# Editing a nanobody against YhbY

YhbY is a small bacterial RNA-binding protein involved in ribosome assembly. The site considered here spans helices and neighboring loops.

Target sequence: MRLTGKQLRHLRALGHHLDPVVQLGKHGITDAVVAATNEAITVHELVKVKRSADCPTSKQDMAAELARALDAEVVQILGHTALLYRRHPDKPVIELPR

Starting nanobody: EVQLVESGGGLVQPGGSLRLSCAASGFTGRPPWMAWFRQAPGKEREFVAESIFSLPPKYGASVVGRFTMSRDDSKNTVYLQMNSLRAEDTAVYYCAARRWEGRGRPLDYWGQGTLVTVSS

In silico complex, binder last:
């Protein structure tokens, strides 16, 4: 499902003040990281993930690979963080503009 | 050691049904991604179905509406219910799972396959 520019701007505004729910350390993207991100994005639909300085995974790869693993969209990559969005299949909580 | 074991293949008449199973072992939790692929003689491997955590499964165009994938998280087992089978469904069916083991690309693991033959 593709997000429009208007929808991306809306999600970026919503995500600006979010705290990271998952932090990638020296082990990069692991099954545990994917599972933890899945739990958070299922509840919140929009989540921020962060990489630490010793993370071997680049911010671009972190965003792309997590989005692929979770069937999510990359909303923003900023500094050491990325915003990921996935609409809940049954009980969505974020209303996207048209 | 990751192992995927498919079962349930066999000979079935057109219009019939068959249920495939794939048991996954060697994961420290439920695998985030599991899928079914198939390969008919002389053809490339074709995507059949995938399951990402508790999301609704996605299906290949050639099987949507006829095949249903389901998952038993307590057993790390996925199933493929195949209904309204056709001769073109004849193939070796493979189960796949994916692990993220750190930096770089994820690793895909494959079972040995189970043969489904739909006689015309």
């Amino acid at each position: 499902m593709r997000l429009t520019g208007k929808q991306l701007r809306h999600l970026r505004a919503l995500g600006h003040h979010l705290d990271p729910v998952v932090q990638l350390g020296k082990h990069g993207i692991t099954d545990a990281v994917v599972a933890a991100t899945n739990e958070a994005i299922t509840v919140h639909e929009l989540v921020k993930v962060k990489r630490s300085a010793d993370c071997p995974t680049s911010k671009q790869d972190m965003a792309a690979e997590l989005a692929r693993a979770l069937d999510a969209e990359v909303v923003q990559i900023l500094g050491h963080t990325a915003l990921l969005y996935r609409r809940h299949p049954d009980k969505p909580v974020i209303e996207l503009p048209r | 050691e990751v192992q995927l074991v498919e079962s349930g293949g066999g000979l079935v008449q057109p219009g019939g049904s068959l249920r495939l199973s794939c048991a996954a072992s060697g994961f420290t939790g439920r695998p985030p991604w599991m899928a079914w692929f198939r390969q008919a003689p002389g053809k490339e491997r074709e995507f059949v179905a995938e399951s990402i955590f508790s999301l609704p499964p996605k299906y290949g165009a050639s099987v949507v509406g006829r095949f249903t994938m389901s998952r038993d998280d307590s057993k790390n087992t996925v199933y493929l219910q195949m209904n309204s089978l056709r001769a073109e469904d004849t193939a070796v069916y493979y189960c796949a799972a994916r692990r993220w083991e750190g930096r770089g690309r994820p690793l895909d693991y494959w079972g040995q396959g189970t043969l489904v033959t739909v006689s015309s």

Numbering is sequential along each chain, not by an antibody scheme. The target's helices present nonpolar V34, A35, A69 and L70 alongside polar or charged D31, N38, E65 and R68. Its loops add residues including H27, I29, T30, D71, R86 and P89.

Every structure and outcome here is a computed prediction, not a laboratory measurement. Each trial edits the current lead, initially the starting nanobody. Residues belong to the nanobody unless marked as the target's.

## L55E+W100T

What happens when L55 becomes acidic and W100 shrinks?

Computed binding drops sharply, and no reliable pose emerges. In the current lead, CDR2's L55 rests against target R86 and P89, while CDR3's W100 contacts target I29, T30, V34, E65 and A69. Both edits remove nonpolar surface, so either could be responsible.

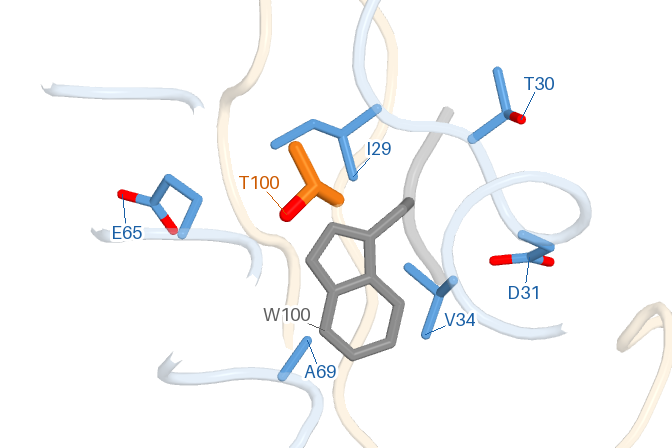
W100T, with the old side chain gray, the new one orange, and target I29, T30, D31, V34, E65 and A69 blue. Only one of the repeated predictions is pictured each time, with dashes for its possible hydrogen bonds; a bond that most other predictions lack is treated as absent in the text.

## G29I+P106S

How does isoleucine in CDR1 combine with serine in CDR3?

The pair is computed to be unfavorable. I29 reaches target D31, and R103 gains a backbone hydrogen bond with target H27. However, S106 loses proline's contact with target E65, which may outweigh those gains.

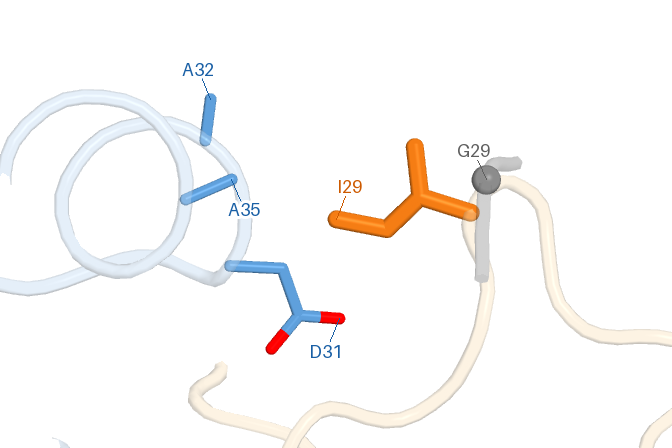
G29I beside target D31, A32 and A35.

## R98L+R99E

What follows from replacing two adjacent CDR3 arginines?

Computed binding falls steeply, leaving the pose uncertain. R98 has no consistent partner, but R99 forms a salt bridge with target D31. Glutamate would plausibly turn that attraction into repulsion, though R98L may also contribute.

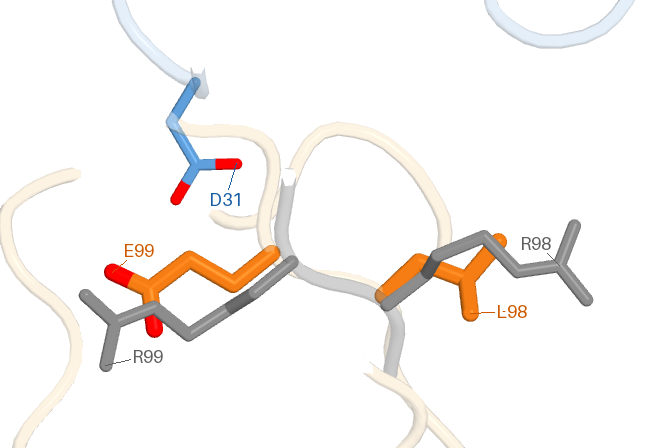
R98L+R99E overlaid on the earlier pose, near target D31.

## R30D+F53N

How do an acidic position 30 and a polar position 53 fare?

They are computed to be strongly unfavorable, with no dependable pose. CDR1's R30 makes no lasting contact, whereas CDR2's F53 lies against target V34, A35, N38 and L70. Uncovering that mostly nonpolar patch seems the likelier cause, but the edits are not separated.

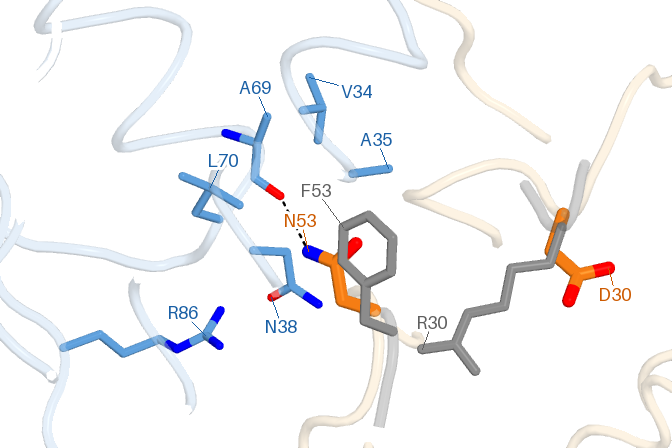
R30D+F53N with target V34, A35, N38 and L70.

## L55W+G102H

What does adding rings at positions 55 and 102 do?

Computed binding goes far down, and the nanobody has no clear placement. Tryptophan may crowd leucine's spot beside target R86 and P89. G102 shares a backbone hydrogen bond with target I29, an approach that a side chain could obstruct.

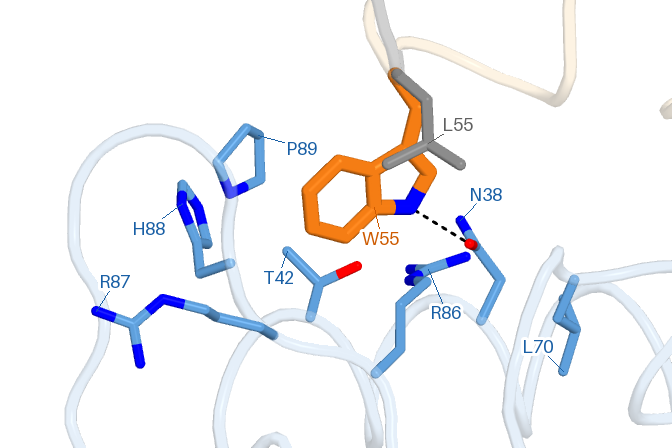
L55W among target N38, L70, R86 and P89.

## I52V+W100F

How does the interface respond to two smaller, still hydrophobic side chains?

Computed binding goes down. In CDR2, V52 keeps isoleucine's contact with target L70 but not with target D71. F100 retains most of tryptophan's packing and its backbone hydrogen bonds to target D31, but loses the contact and hydrogen bond with target E65, having no ring NH to donate. Either trim could matter.

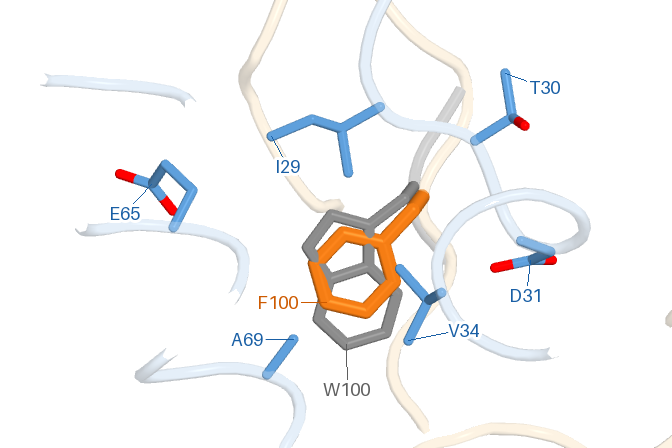
W100F against target I29, T30, D31, V34, E65 and A69.

## P106Y

What is the effect of tyrosine at position 106?

This edit is computed to be highly unfavorable, and no convincing pose remains. Proline sits against target E65, where a long aromatic side chain may not fit.

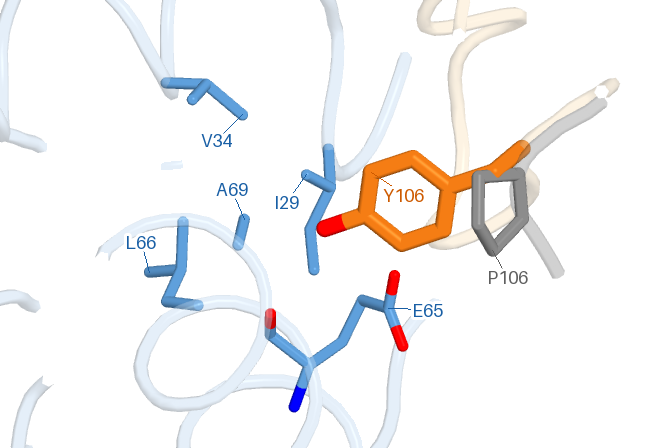
P106Y superimposed on the earlier pose, near target E65, L66 and A69.

## R99K+G102M

What if lysine takes position 99 and methionine takes 102?

Computed binding plunges, and the pose is unresolved. Lysine keeps the charge that R99 offers target D31. Methionine could disturb G102's backbone bond with target I29, making it the stronger suspect on chemical grounds alone.

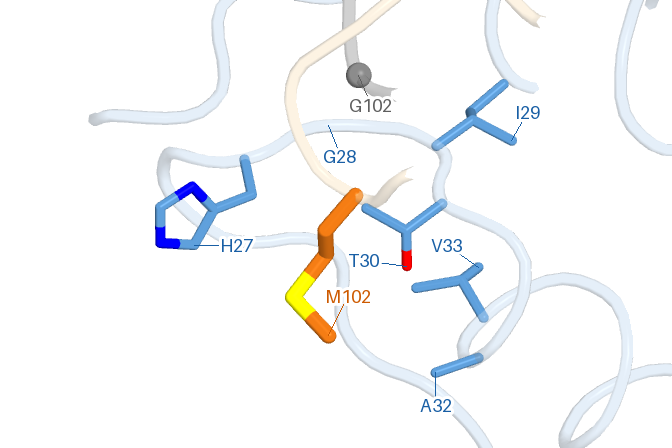
G102M overlaid on the earlier pose, beside target H27, G28, I29 and T30.

## R103Y

How does an aromatic residue fare at CDR3 position 103?

The result is a large fall in computed binding, without a trustworthy pose. R103 only grazes target H27, so its contacts do not explain the loss.

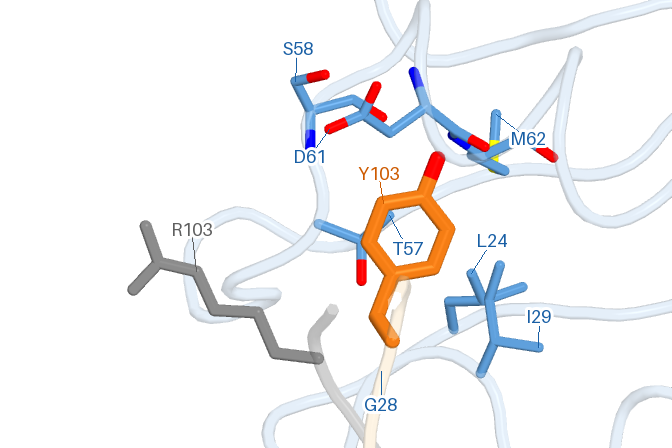
R103Y placed on the earlier pose, near target L24, I29, D61 and M62.

## R103I

What about isoleucine at the same position?

It too is computed to be strongly unfavorable, although a glancing contact with target H27 becomes a backbone hydrogen bond. Contacts again offer no explanation. Arginine's charge or flexibility may help indirectly.

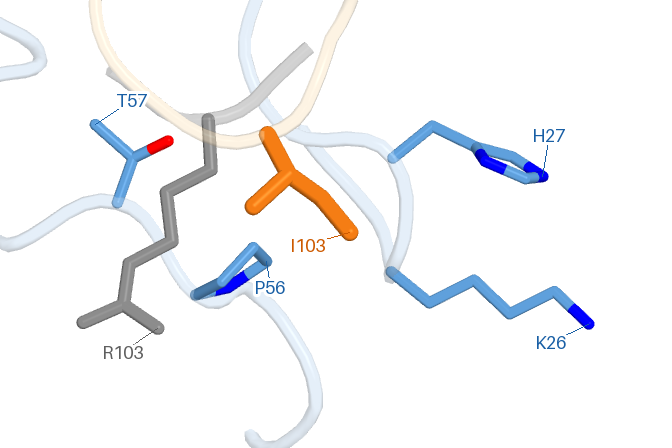
R103I with target K26, H27, P56 and T57.

## P106I

What does isoleucine do at position 106?

Computed binding goes up, and this variant becomes the current lead. I106 preserves the contact with target E65, while R103 gains a backbone hydrogen bond with target H27. That bond also appears with G29I+P106S, so it does not guarantee improvement. Isoleucine may fill a space for which serine is too small and tyrosine too bulky.

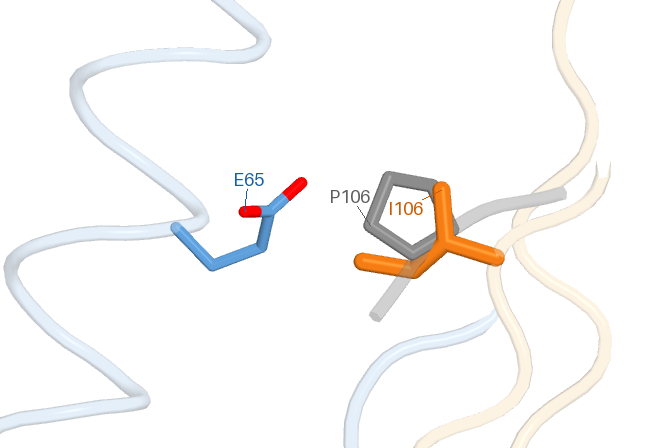
P106I next to target E65.

## P32G+R99K

What comes of pairing glycine in CDR1 with lysine at 99?

The combination is computed to be favorable, and both edits join P106I in the current lead. G32 gives up proline's now faint contacts with target D31 and V34, while K99 maintains the salt bridge to target D31. These contacts do not explain the gain, and neither edit can take sole credit. Lysine's acceptance here does cast further suspicion on G102M earlier.

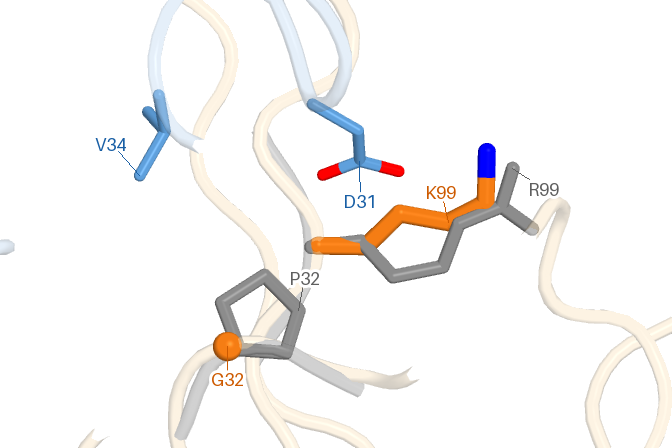
P32G+R99K near target D31 and V34.

## F53V+E101Y

What happens when position 53 loses a ring and 101 gains one?

Computed binding declines steeply, with no settled pose. Valine probably covers less of target V34, A35, N38 and L70 than phenylalanine does. CDR3's E101 merely brushes target I29, but its replacement could also matter.

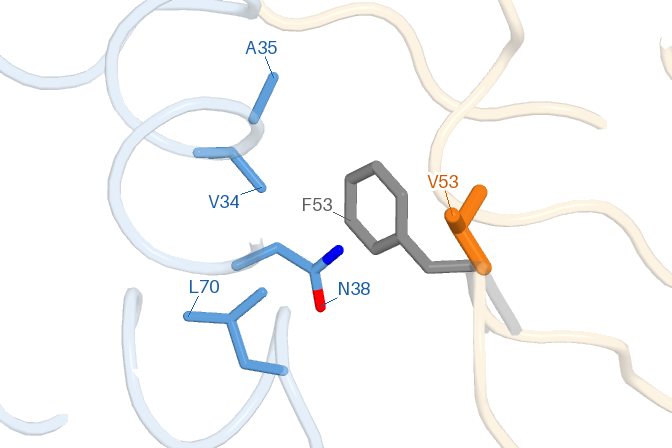
F53V overlaid on the earlier pose, facing target V34, A35, N38 and L70.

## K99T+G102R

How does moving a positive charge from 99 to 102 play out?

The move is computed to be very unfavorable and yields no reliable placement. Threonine cannot reproduce K99's salt bridge with target D31, and arginine may disrupt G102's backbone pairing with target I29.

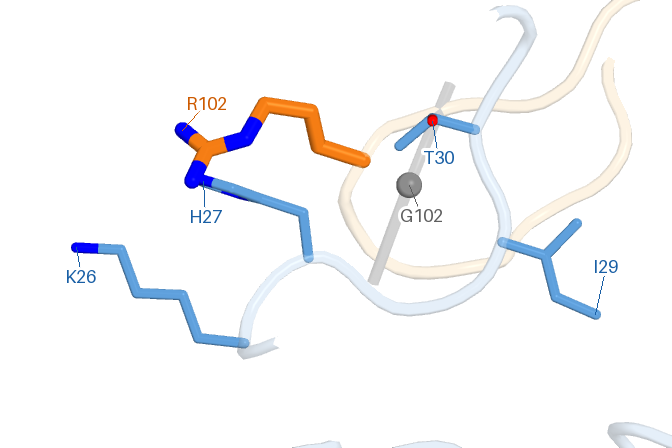
G102R superimposed on the earlier pose, with target K26, H27, I29 and T30.

## F53S

What does serine alone do at position 53?

Computed binding drops heavily, and the nanobody adopts a different pose. S53 contacts and hydrogen-bonds with target E73 and V74, leaving phenylalanine's patch around target V34 and L70. This single edit suggests that the ring anchors the original arrangement.

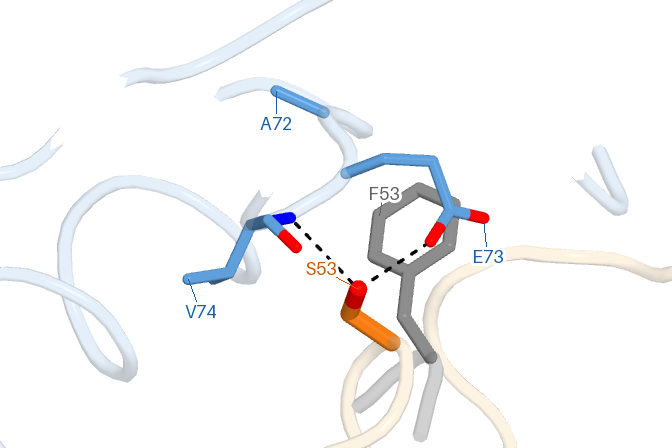
F53S near target A72, E73 and V74, with the old binder laid onto the new pose.

## P56Y

How does tyrosine fare at CDR2 position 56?

Computed binding is essentially unchanged, so the current lead keeps proline. Y56 retains the contact with target P89 and adds a hydrogen bond to target D90, which may simply replace bonds to water.

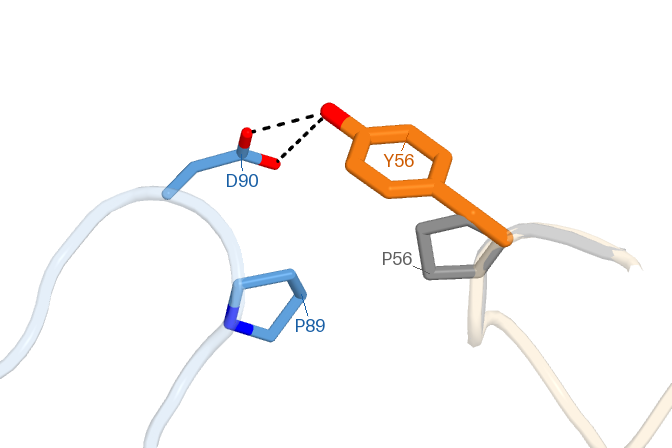
P56Y beside target P89 and D90.

## What YhbY wants from a binder

The best design overall carries P32G+R99K+P106I, with higher computed binding than the start and a confidently predicted interface.

Its sequence: EVQLVESGGGLVQPGGSLRLSCAASGFTGRPGWMAWFRQAPGKEREFVAESIFSLPPKYGASVVGRFTMSRDDSKNTVYLQMNSLRAEDTAVYYCAARKWEGRGRILDYWGQGTLVTVSS

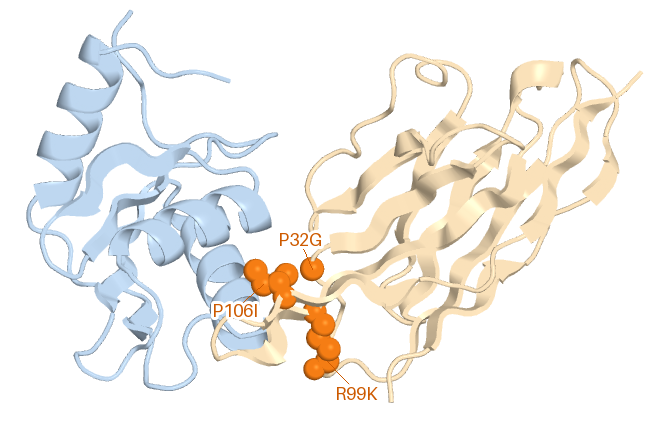
The final complex, with the target pale blue, the binder pale orange and side chains that differ from the start as orange spheres.

The predictions favor two large aromatic residues: F53 over target V34, A35, N38 and L70, and W100 over target I29, T30, V34 and A69. W100's initial hydrogen bond to target E65 is absent from the best design, so it appears dispensable. Nonpolar I52 meets target L70, while L55 and P56 meet target P89.

Around this core, the predictions favor positive side chains facing acids, with K58 at target D71 and K99 at target D31. The backbones of W100, G102 and R103 bond to target D31, I29 and H27, respectively. Beside target E65, medium-sized, aliphatic I106 fares best of the residues tried.

The single edits argue against serine at 53, tyrosine at 106 and hydrophobic replacements for R103. Paired edits argue, less directly, against shrinking W100, removing the positive charge at 99 or giving G102 a side chain. An extra hydrogen bond alone is no assurance of better predicted binding.